# Design review: a nanobody against the ryegrass protease ESD4

The target was ubiquitin-like-specific protease ESD4 isoform X1 from Lolium perenne, possibly a single domain of it: MAMQIFLPLNRGLHWYAAVIIPEERDIQILNSIPSMEPGDELQHTLEGIAAYLRMAEETLKEVSKSHKWPDYDVHLWNRTTIKNLPKQKDQSSCGLFVLLFIQYWTGKKLSKKNYTERCRHL

The starting binder was a 118-residue nanobody (VHH): QVKLEESGGGLVQAGGSLRLSCAASGRTSSIYAMGWFRQTPGKERELVAAISIRYGSTHYADSVKGRFTISRDNAKSTVYLQMNSLKPEDTAVYYCAALEGGYGWDYWGPGTQVTVSS

The nanobody initially covered a target helix bearing Gln43, His44 and Glu47, the loop leading into it, and a stretch from Asp71 to Thr81. CDR1 lay against the target's Asp40 and Gln43, while CDR2 spanned the helix and the loop around Leu76. CDR3 reached from that loop across Arg79 to Ile29 and Pro38.

All structures, and all verdicts on whether binding rose, fell or held, were computed rather than measured. Each mutant was built on and compared with the template, meaning the best design up to that point. Residues are numbered sequentially along each chain, not by an antibody scheme.

## CDR3 and its neighbors, from Asp40 to Arg79

The first mutation, Gly104Asp, replaced a binder glycine that only grazed the target's Arg79. With it, the predicted affinity fell sharply. The mutant could not be placed reliably on the target, so its contacts were unknown. Aspartate might have paired with the arginine, but the loop may have needed glycine's small size or backbone freedom more.

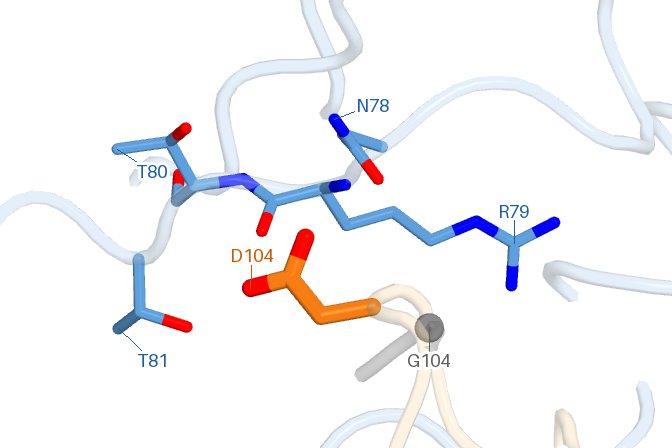
Gly104Asp is laid onto the template's pose near target Asn78, Arg79, Thr80 and Thr81, with the old side chain gray, the new one orange and target residues blue. These views use one predicted model apiece and draw its polar contacts as dashes; the text counts only contacts that most of the models share.

The next mutant combined Tyr32Ser, Tyr103Leu and Trp105Lys. On the target, Tyr32 had hydrogen-bonded to Asp40 and rested against it and Gln43. Tyr103 had packed against Ile29, Glu37, Pro38 and Thr81, and Trp105 had hydrogen-bonded to the Leu76 backbone. Together the mutations lowered the modelled affinity greatly and left no dependable pose. Removing so much aromatic surface was a plausible cause, though no single mutation could be blamed.

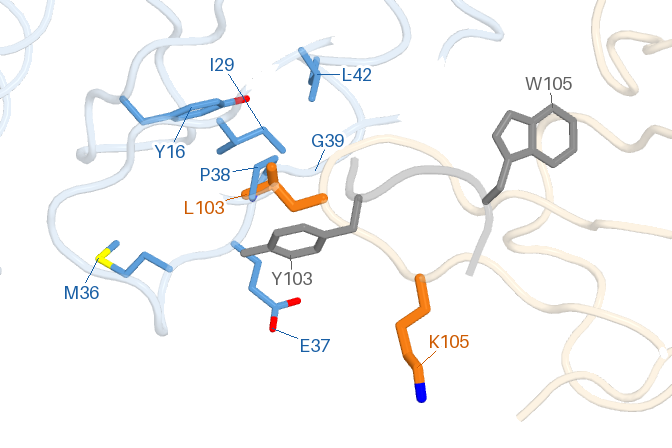
Tyr103Leu and Trp105Lys are overlaid on the template's pose, with target Tyr16, Ile29, Met36, Glu37, Pro38 and Leu42.

Tyr32Arg, Thr58Ala and Leu99Phe altered the tyrosine beside target Asp40, a CDR2 threonine with no steady contact, and a leucine lying against target Arg79. A binder carrying all three was expected to lose much of its affinity. Its placement was uncertain. Arginine could in principle pair with Asp40, but it gave up tyrosine's flat ring, and phenylalanine may have crowded position 99.

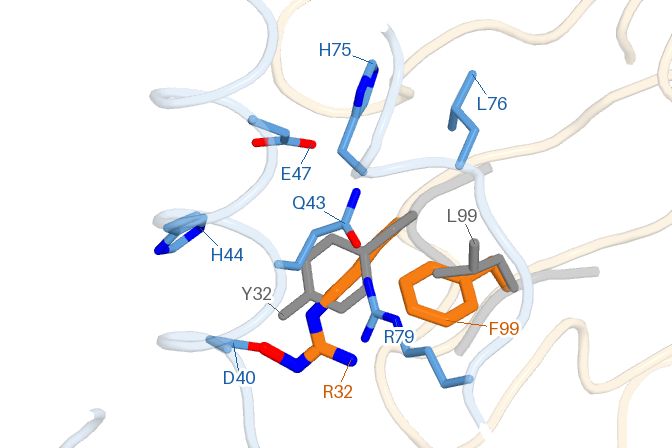
Tyr32Arg and Leu99Phe are shown with target Asp40, Gln43, His44, Leu76 and Arg79.

Gly101Trp put the largest side chain on a CDR3 glycine that brushed the target's Gln43 and Arg79. When it was introduced, the predicted complex was weaker, and no clear binding geometry emerged. The indole may have lacked room, or the loop may have relied on a conformation that favors glycine.

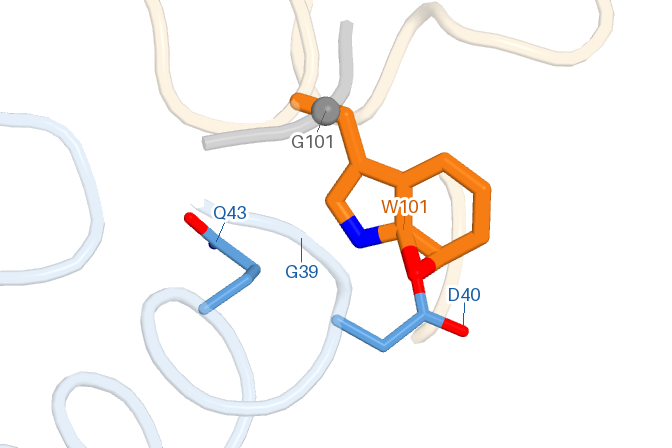
Gly101Trp is shown beside target Gly39, Asp40 and Gln43.

Leu99Tyr changed only the leucine that lay against target Arg79. Its computed interface was worse than the template's, and the pose was unresolved. Aromatic rings can stack on arginine, but this position probably had too little space for one.

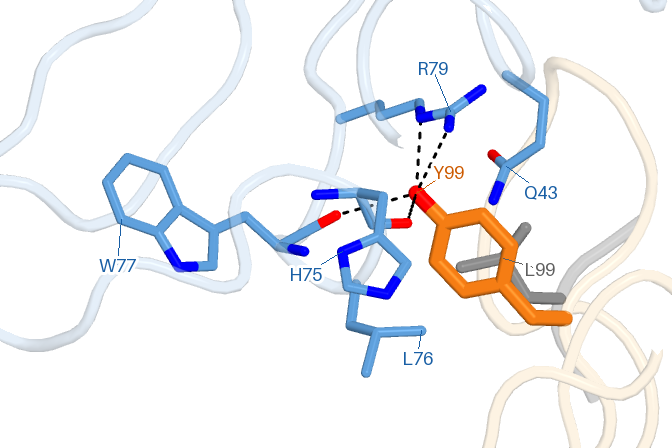
Leu99Tyr is shown among target Gln43, His75, Leu76, Trp77 and Arg79.

## The helix face at Glu47 and the adjoining CDR3 contacts

Tyr55Phe, Gly102Glu and Trp105Arg came together. Tyr55 had rested on the target's Glu47, Gly102 had skimmed Pro38, Gly39, Leu42 and Arg79, and Trp105 had bonded to the Leu76 backbone. With these in place, predicted binding was far weaker than the template's, with no trustworthy pose. The two new charges in CDR3 seemed likelier causes than the lost hydroxyl, although this mutant could not separate them.

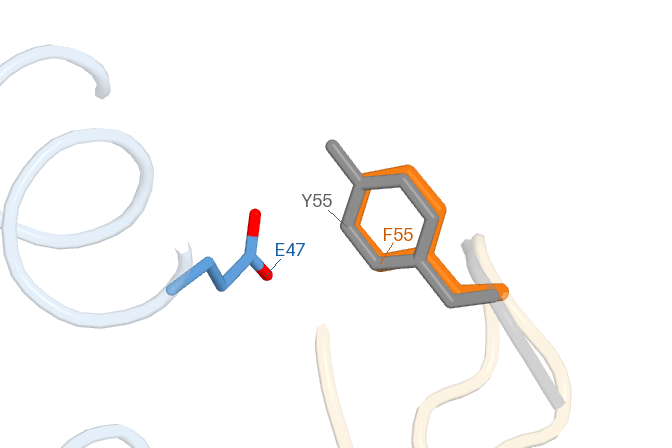
Tyr55Phe is laid onto the template's pose next to target Glu47.

Ser52Arg lengthened a CDR2 residue that made only glancing contact with the target's Glu47. With this mutation, the computed affinity dropped steeply. No settled pose supported the salt bridge that the charges might have suggested. The small serine perhaps occupied a space too tight for arginine.

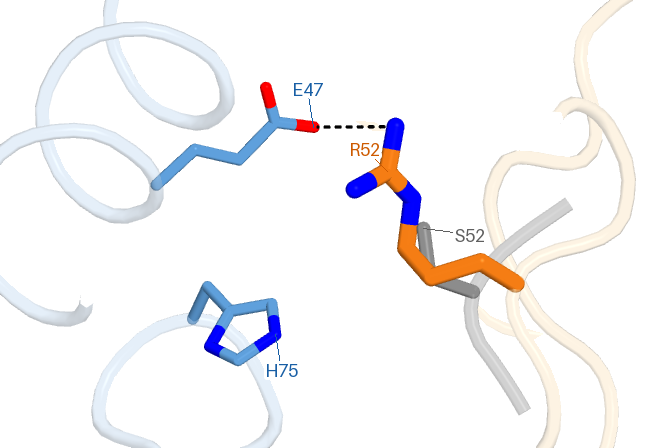
Ser52Arg is shown with target Glu47 and His75.

Tyr32Arg, Ser52Thr and Gly104Leu replaced the ring on target Asp40 and Gln43 and enlarged the small residues near target Glu47 and Arg79. The combination lowered predicted affinity by a wide margin and could not be positioned with confidence. Positions 32 and 104 had both figured in earlier losses, so the result said little about threonine at 52.

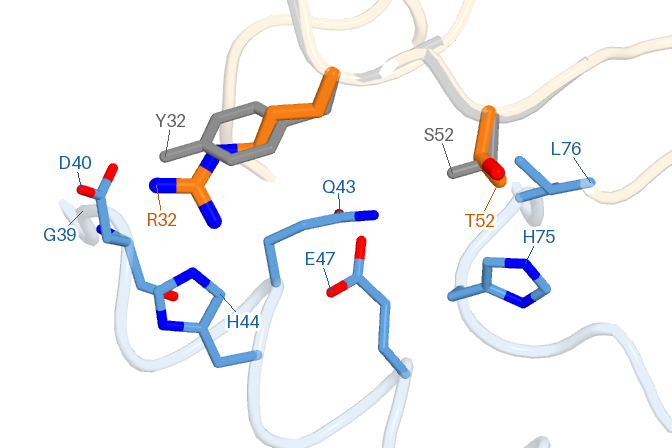
Tyr32Arg and Ser52Thr are overlaid on the template's pose, with target Asp40, Gln43, His44, Glu47 and His75.

## Around the Leu76 loop

Thr58Ile changed the CDR2 threonine that had no steady contact with the target. Carrying it, the binder was expected to gain affinity, and this mutant became the template. Ile58 made no steady contact either. Elsewhere, binder Tyr32 gained packing on target His44, and the target's Leu76 came against binder Leu99 while losing binder Ala50. The contacts did not explain the gain directly; isoleucine may have subtly changed how CDR2 sat.

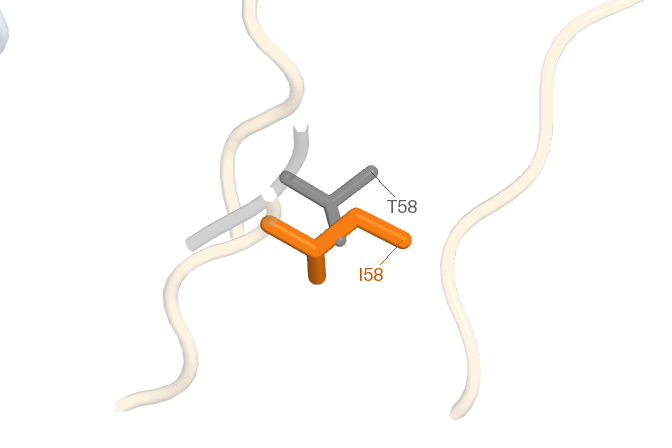
Thr58Ile is shown with no target residue close enough to be drawn.

Trp105Tyr replaced an indole that, in the new template, packed on the target's Leu76 and hydrogen-bonded to its backbone. Once it was introduced, the modelled complex was tighter, and the mutation was carried forward alongside Ile58.

Tyr105 kept the backbone hydrogen bond and packed on target Asn78. Binder Ala50 and His59 settled against Leu76, and framework Asp62 formed a salt bridge with target Arg25, while binder Tyr32 lost its contacts with His44 and its packing on Asp40. A smaller ring that could still donate a hydrogen bond probably let this side of the nanobody sit closer.

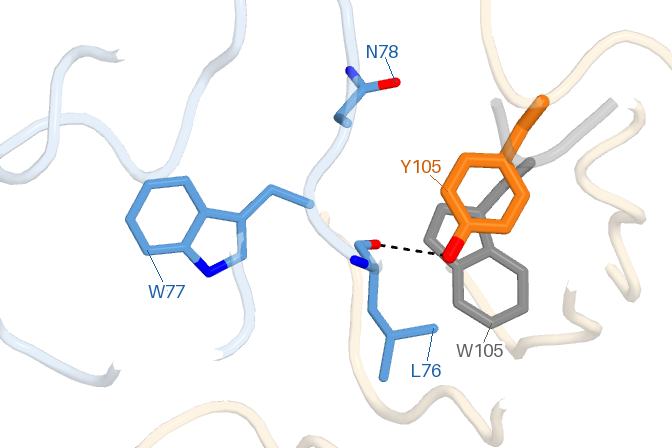
Trp105Tyr is shown against target Leu76, Trp77 and Asn78.

## The Ile29 patch and Gln43

Tyr103Phe removed the hydroxyl from a ring that packed on the target's Ile29, Glu37, Pro38 and Thr81. By then this tyrosine also hydrogen-bonded to target Asn31 and the Pro34 backbone. The predicted interface was about as good as the template's, so the template was unchanged.

Phe103 lost those bonds and the Thr81 contact but reached target Tyr16 and Leu42. Binder Leu47 met target Trp77 and binder Leu99 met Arg79, while Tyr105 left Asn78 and binder Lys65 approached the like-charged target Arg25. Added nonpolar packing apparently balanced the losses.

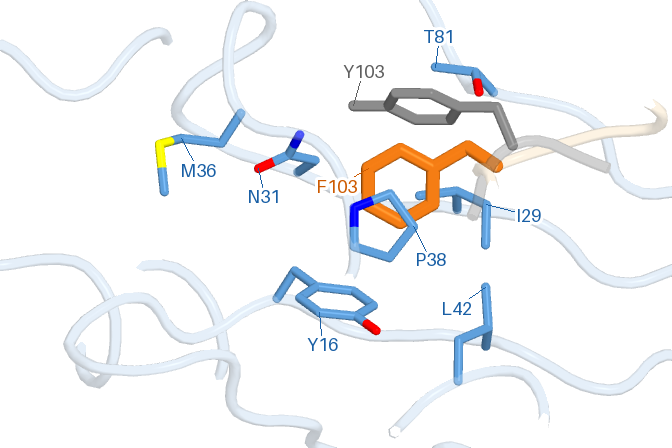
Tyr103Phe is shown among target Tyr16, Ile29, Asn31, Met36, Pro38, Leu42 and Thr81.

Leu99Val shortened a side chain that now only lightly touched the target's Gln43, His75 and Arg79. With valine in place, computed binding was weaker than the template's. Val99 still grazed Gln43 and Arg79 but no longer reached His75, and binder Tyr32 regained its packing on Asp40. Valine may have underfilled the space in this setting, though such small contact changes explained little.

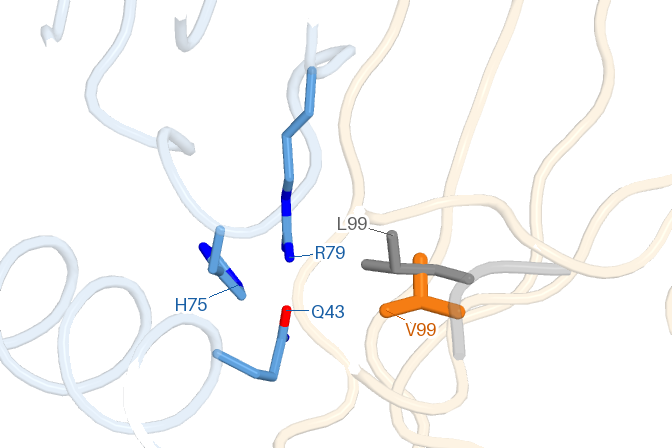
Leu99Val is shown near target Gln43, His75 and Arg79.

Leu99Val and Tyr103Phe were then combined with Glu100Trp, which replaced a glutamate that had no steady target contact. With all three, the predicted affinity rose, and they joined Ile58 and Tyr105 in the template.

Val99 now packed on the target's Gln43, and Trp100 on Pro38. Phe103 lay among target Arg11, Tyr16, Ile29, Asn31, Met36 and Leu42, with its backbone hydrogen-bonded to Arg79. The backbone of binder Gly101 bonded to Arg11, while binder Tyr32 and Leu47 gained packing on Asp40 and Trp77, respectively.

CDR3 seemed to have reseated as a unit, helped perhaps by tryptophan lying on the proline ring. Neither Val99 nor Phe103 had helped alone, which pointed toward Trp100. It was never tested singly, however, so the gain belonged to the combination.

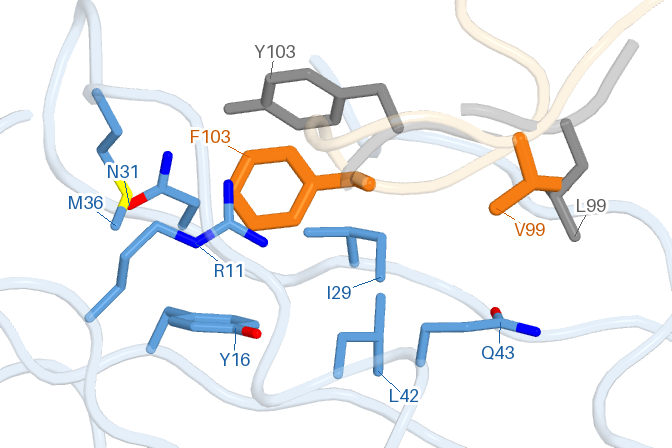
Tyr103Phe and Leu99Val are shown with target Arg11, Tyr16, Ile29, Asn31, Met36, Leu42 and Gln43.

Val99Phe enlarged the residue now resting on target Gln43. It cut the modelled affinity severely and left the pose undetermined. Together with the earlier tyrosine, this suggested that position 99 lacked room for a ring, with the better aliphatic size depending on the rest of the loop.

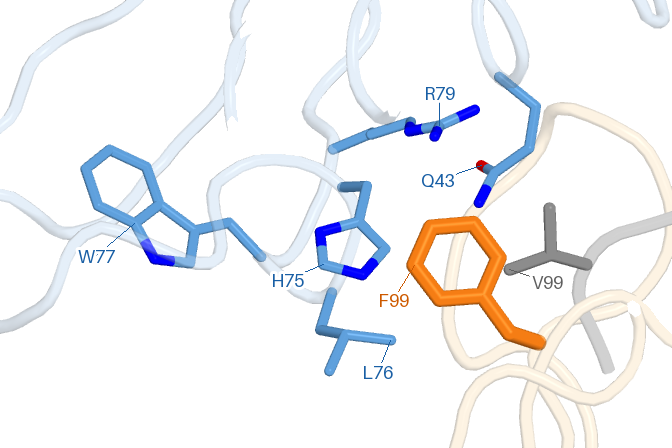
Val99Phe is shown among target Gln43, His75, Leu76, Trp77 and Arg79.

## Across the CDR2 and CDR3 footprints

Tyr55Phe, this time alone, altered the ring lying on the target's Glu47. A binder carrying it was expected to hold its affinity roughly steady, and the template kept tyrosine. Phe55 packed on Glu47 just as before, suggesting that the ring supplied the contact and the hydroxyl added little.

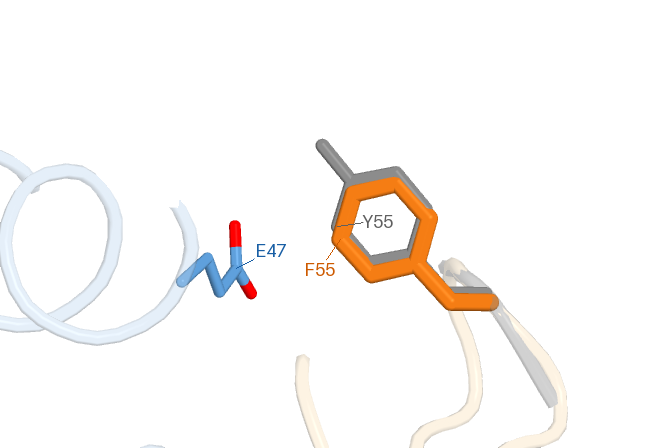
Tyr55Phe is shown beside target Glu47.

Tyr32Glu, Ile58Lys and Phe103Asn changed the ring on target Asp40 and Gln43, an isoleucine now just brushing target Asp73 and Leu76, and the ring in the Ile29 patch. When they were introduced, the predicted complex was much weaker and had no reliable geometry. Glutamate could have been repelled by Asp40, and asparagine would have filled the largely nonpolar patch poorly. Their individual costs remained unknown.

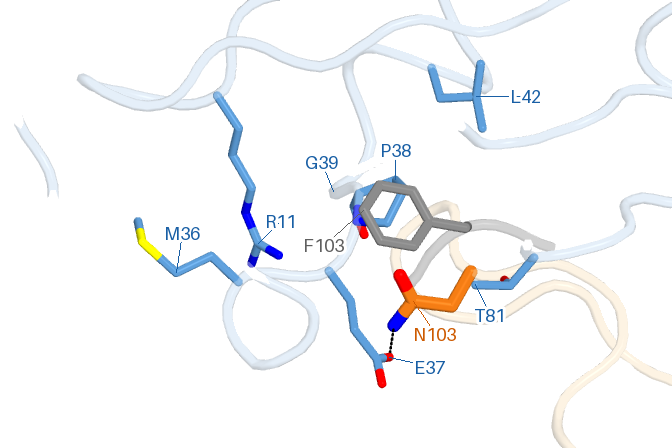
Phe103Asn is shown with target Arg11, Met36, Glu37, Pro38, Leu42 and Thr81.

Ala50Ser, Arg54Ile and His59Phe all lay in CDR2. Ala50 had packed on the target's Leu76, Arg54 had formed a salt bridge with Glu47, and His59 had hydrogen-bonded to Asp73 while packing on it and Leu76. The computed interface was far worse than the template's, and the mutant found no convincing pose. Leaving those acidic residues without polar partners, and setting a hydroxyl beside Leu76, could each have contributed.

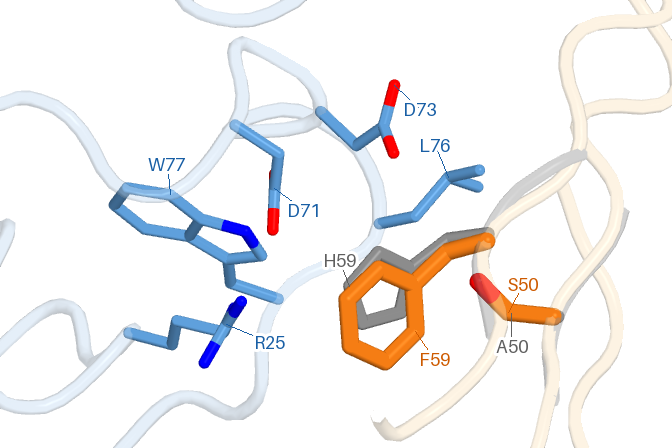
His59Phe and Ala50Ser are laid onto the template's pose, with target Arg25, Asp71, Asp73, Leu76 and Trp77.

Ile58Lys, Gly102Gln and Phe103Glu replaced the isoleucine near target Asp73, a glycine whose backbone bonded to target Arg11, and the ring in the Ile29 patch. With these in place, predicted binding was far weaker than the template's, and the binder's position was unclear. Burying a carboxylate among nonpolar residues would be costly, and glutamine may have distorted the glycine turn, but neither effect was isolated.

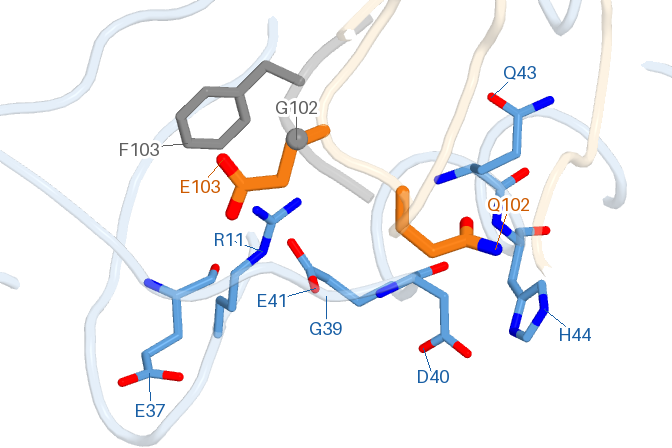
Phe103Glu and Gly102Gln are overlaid on the template's pose, with target Arg11, Glu37, Gly39, Asp40, Glu41 and Gln43.

## The whole interface

The best design carried Thr58Ile, Leu99Val, Glu100Trp, Tyr103Phe and Trp105Tyr: QVKLEESGGGLVQAGGSLRLSCAASGRTSSIYAMGWFRQTPGKERELVAAISIRYGSIHYADSVKGRFTISRDNAKSTVYLQMNSLKPEDTAVYYCAAVWGGFGYDYWGPGTQVTVSS

It was predicted to bind far better than the starting nanobody, and its interface was modelled with confidence. Besides the contacts already described, binder Phe37 packed on target Asn78, binder Ser57 hydrogen-bonded to target His75, and the backbones of binder Gly101 and target Gly39 were hydrogen-bonded. Tyr105 now packed on Leu76.

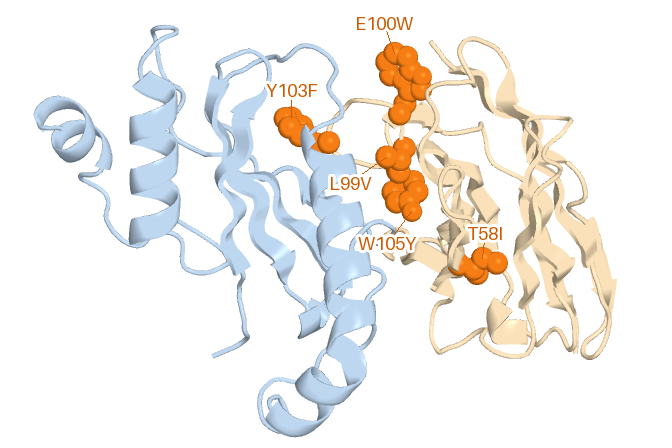
The final complex is shown with the target pale blue, the binder pale orange and the side chains that differ from the start as orange spheres.

The predictions favored an aromatic ring at binder position 103 for the target's Tyr16, Ile29, Met36 and Leu42 patch, and tyrosine at 105 to bond to the Leu76 backbone. They favored Trp100 on target Pro38 and Val99 on Gln43 as a set with Phe103. Glycines at 101 and 102 offered their backbones to target Arg11, and isoleucine was preferred at 58 despite scarcely touching the target.

Around that core, the predictions supported keeping binder Tyr32 on target Asp40 and Gln43, either tyrosine or phenylalanine at 55, and a small Ala50 against Leu76. The best model paired binder Arg54 with target Glu47, His59 with Asp73, and Asp62 with Arg25, although none of these pairs was tested alone.

The clearest changes to avoid were a ring at 99, tryptophan at 101, aspartate at 104 and arginine at 52. Polar or charged replacements for the rings at 32, 103 and 105 also fared badly, though only in combinations. An opposite charge nearby on the target was not reason enough to add a charged side chain; the predictions favored well-fitted rings on a CDR3 that kept its glycines.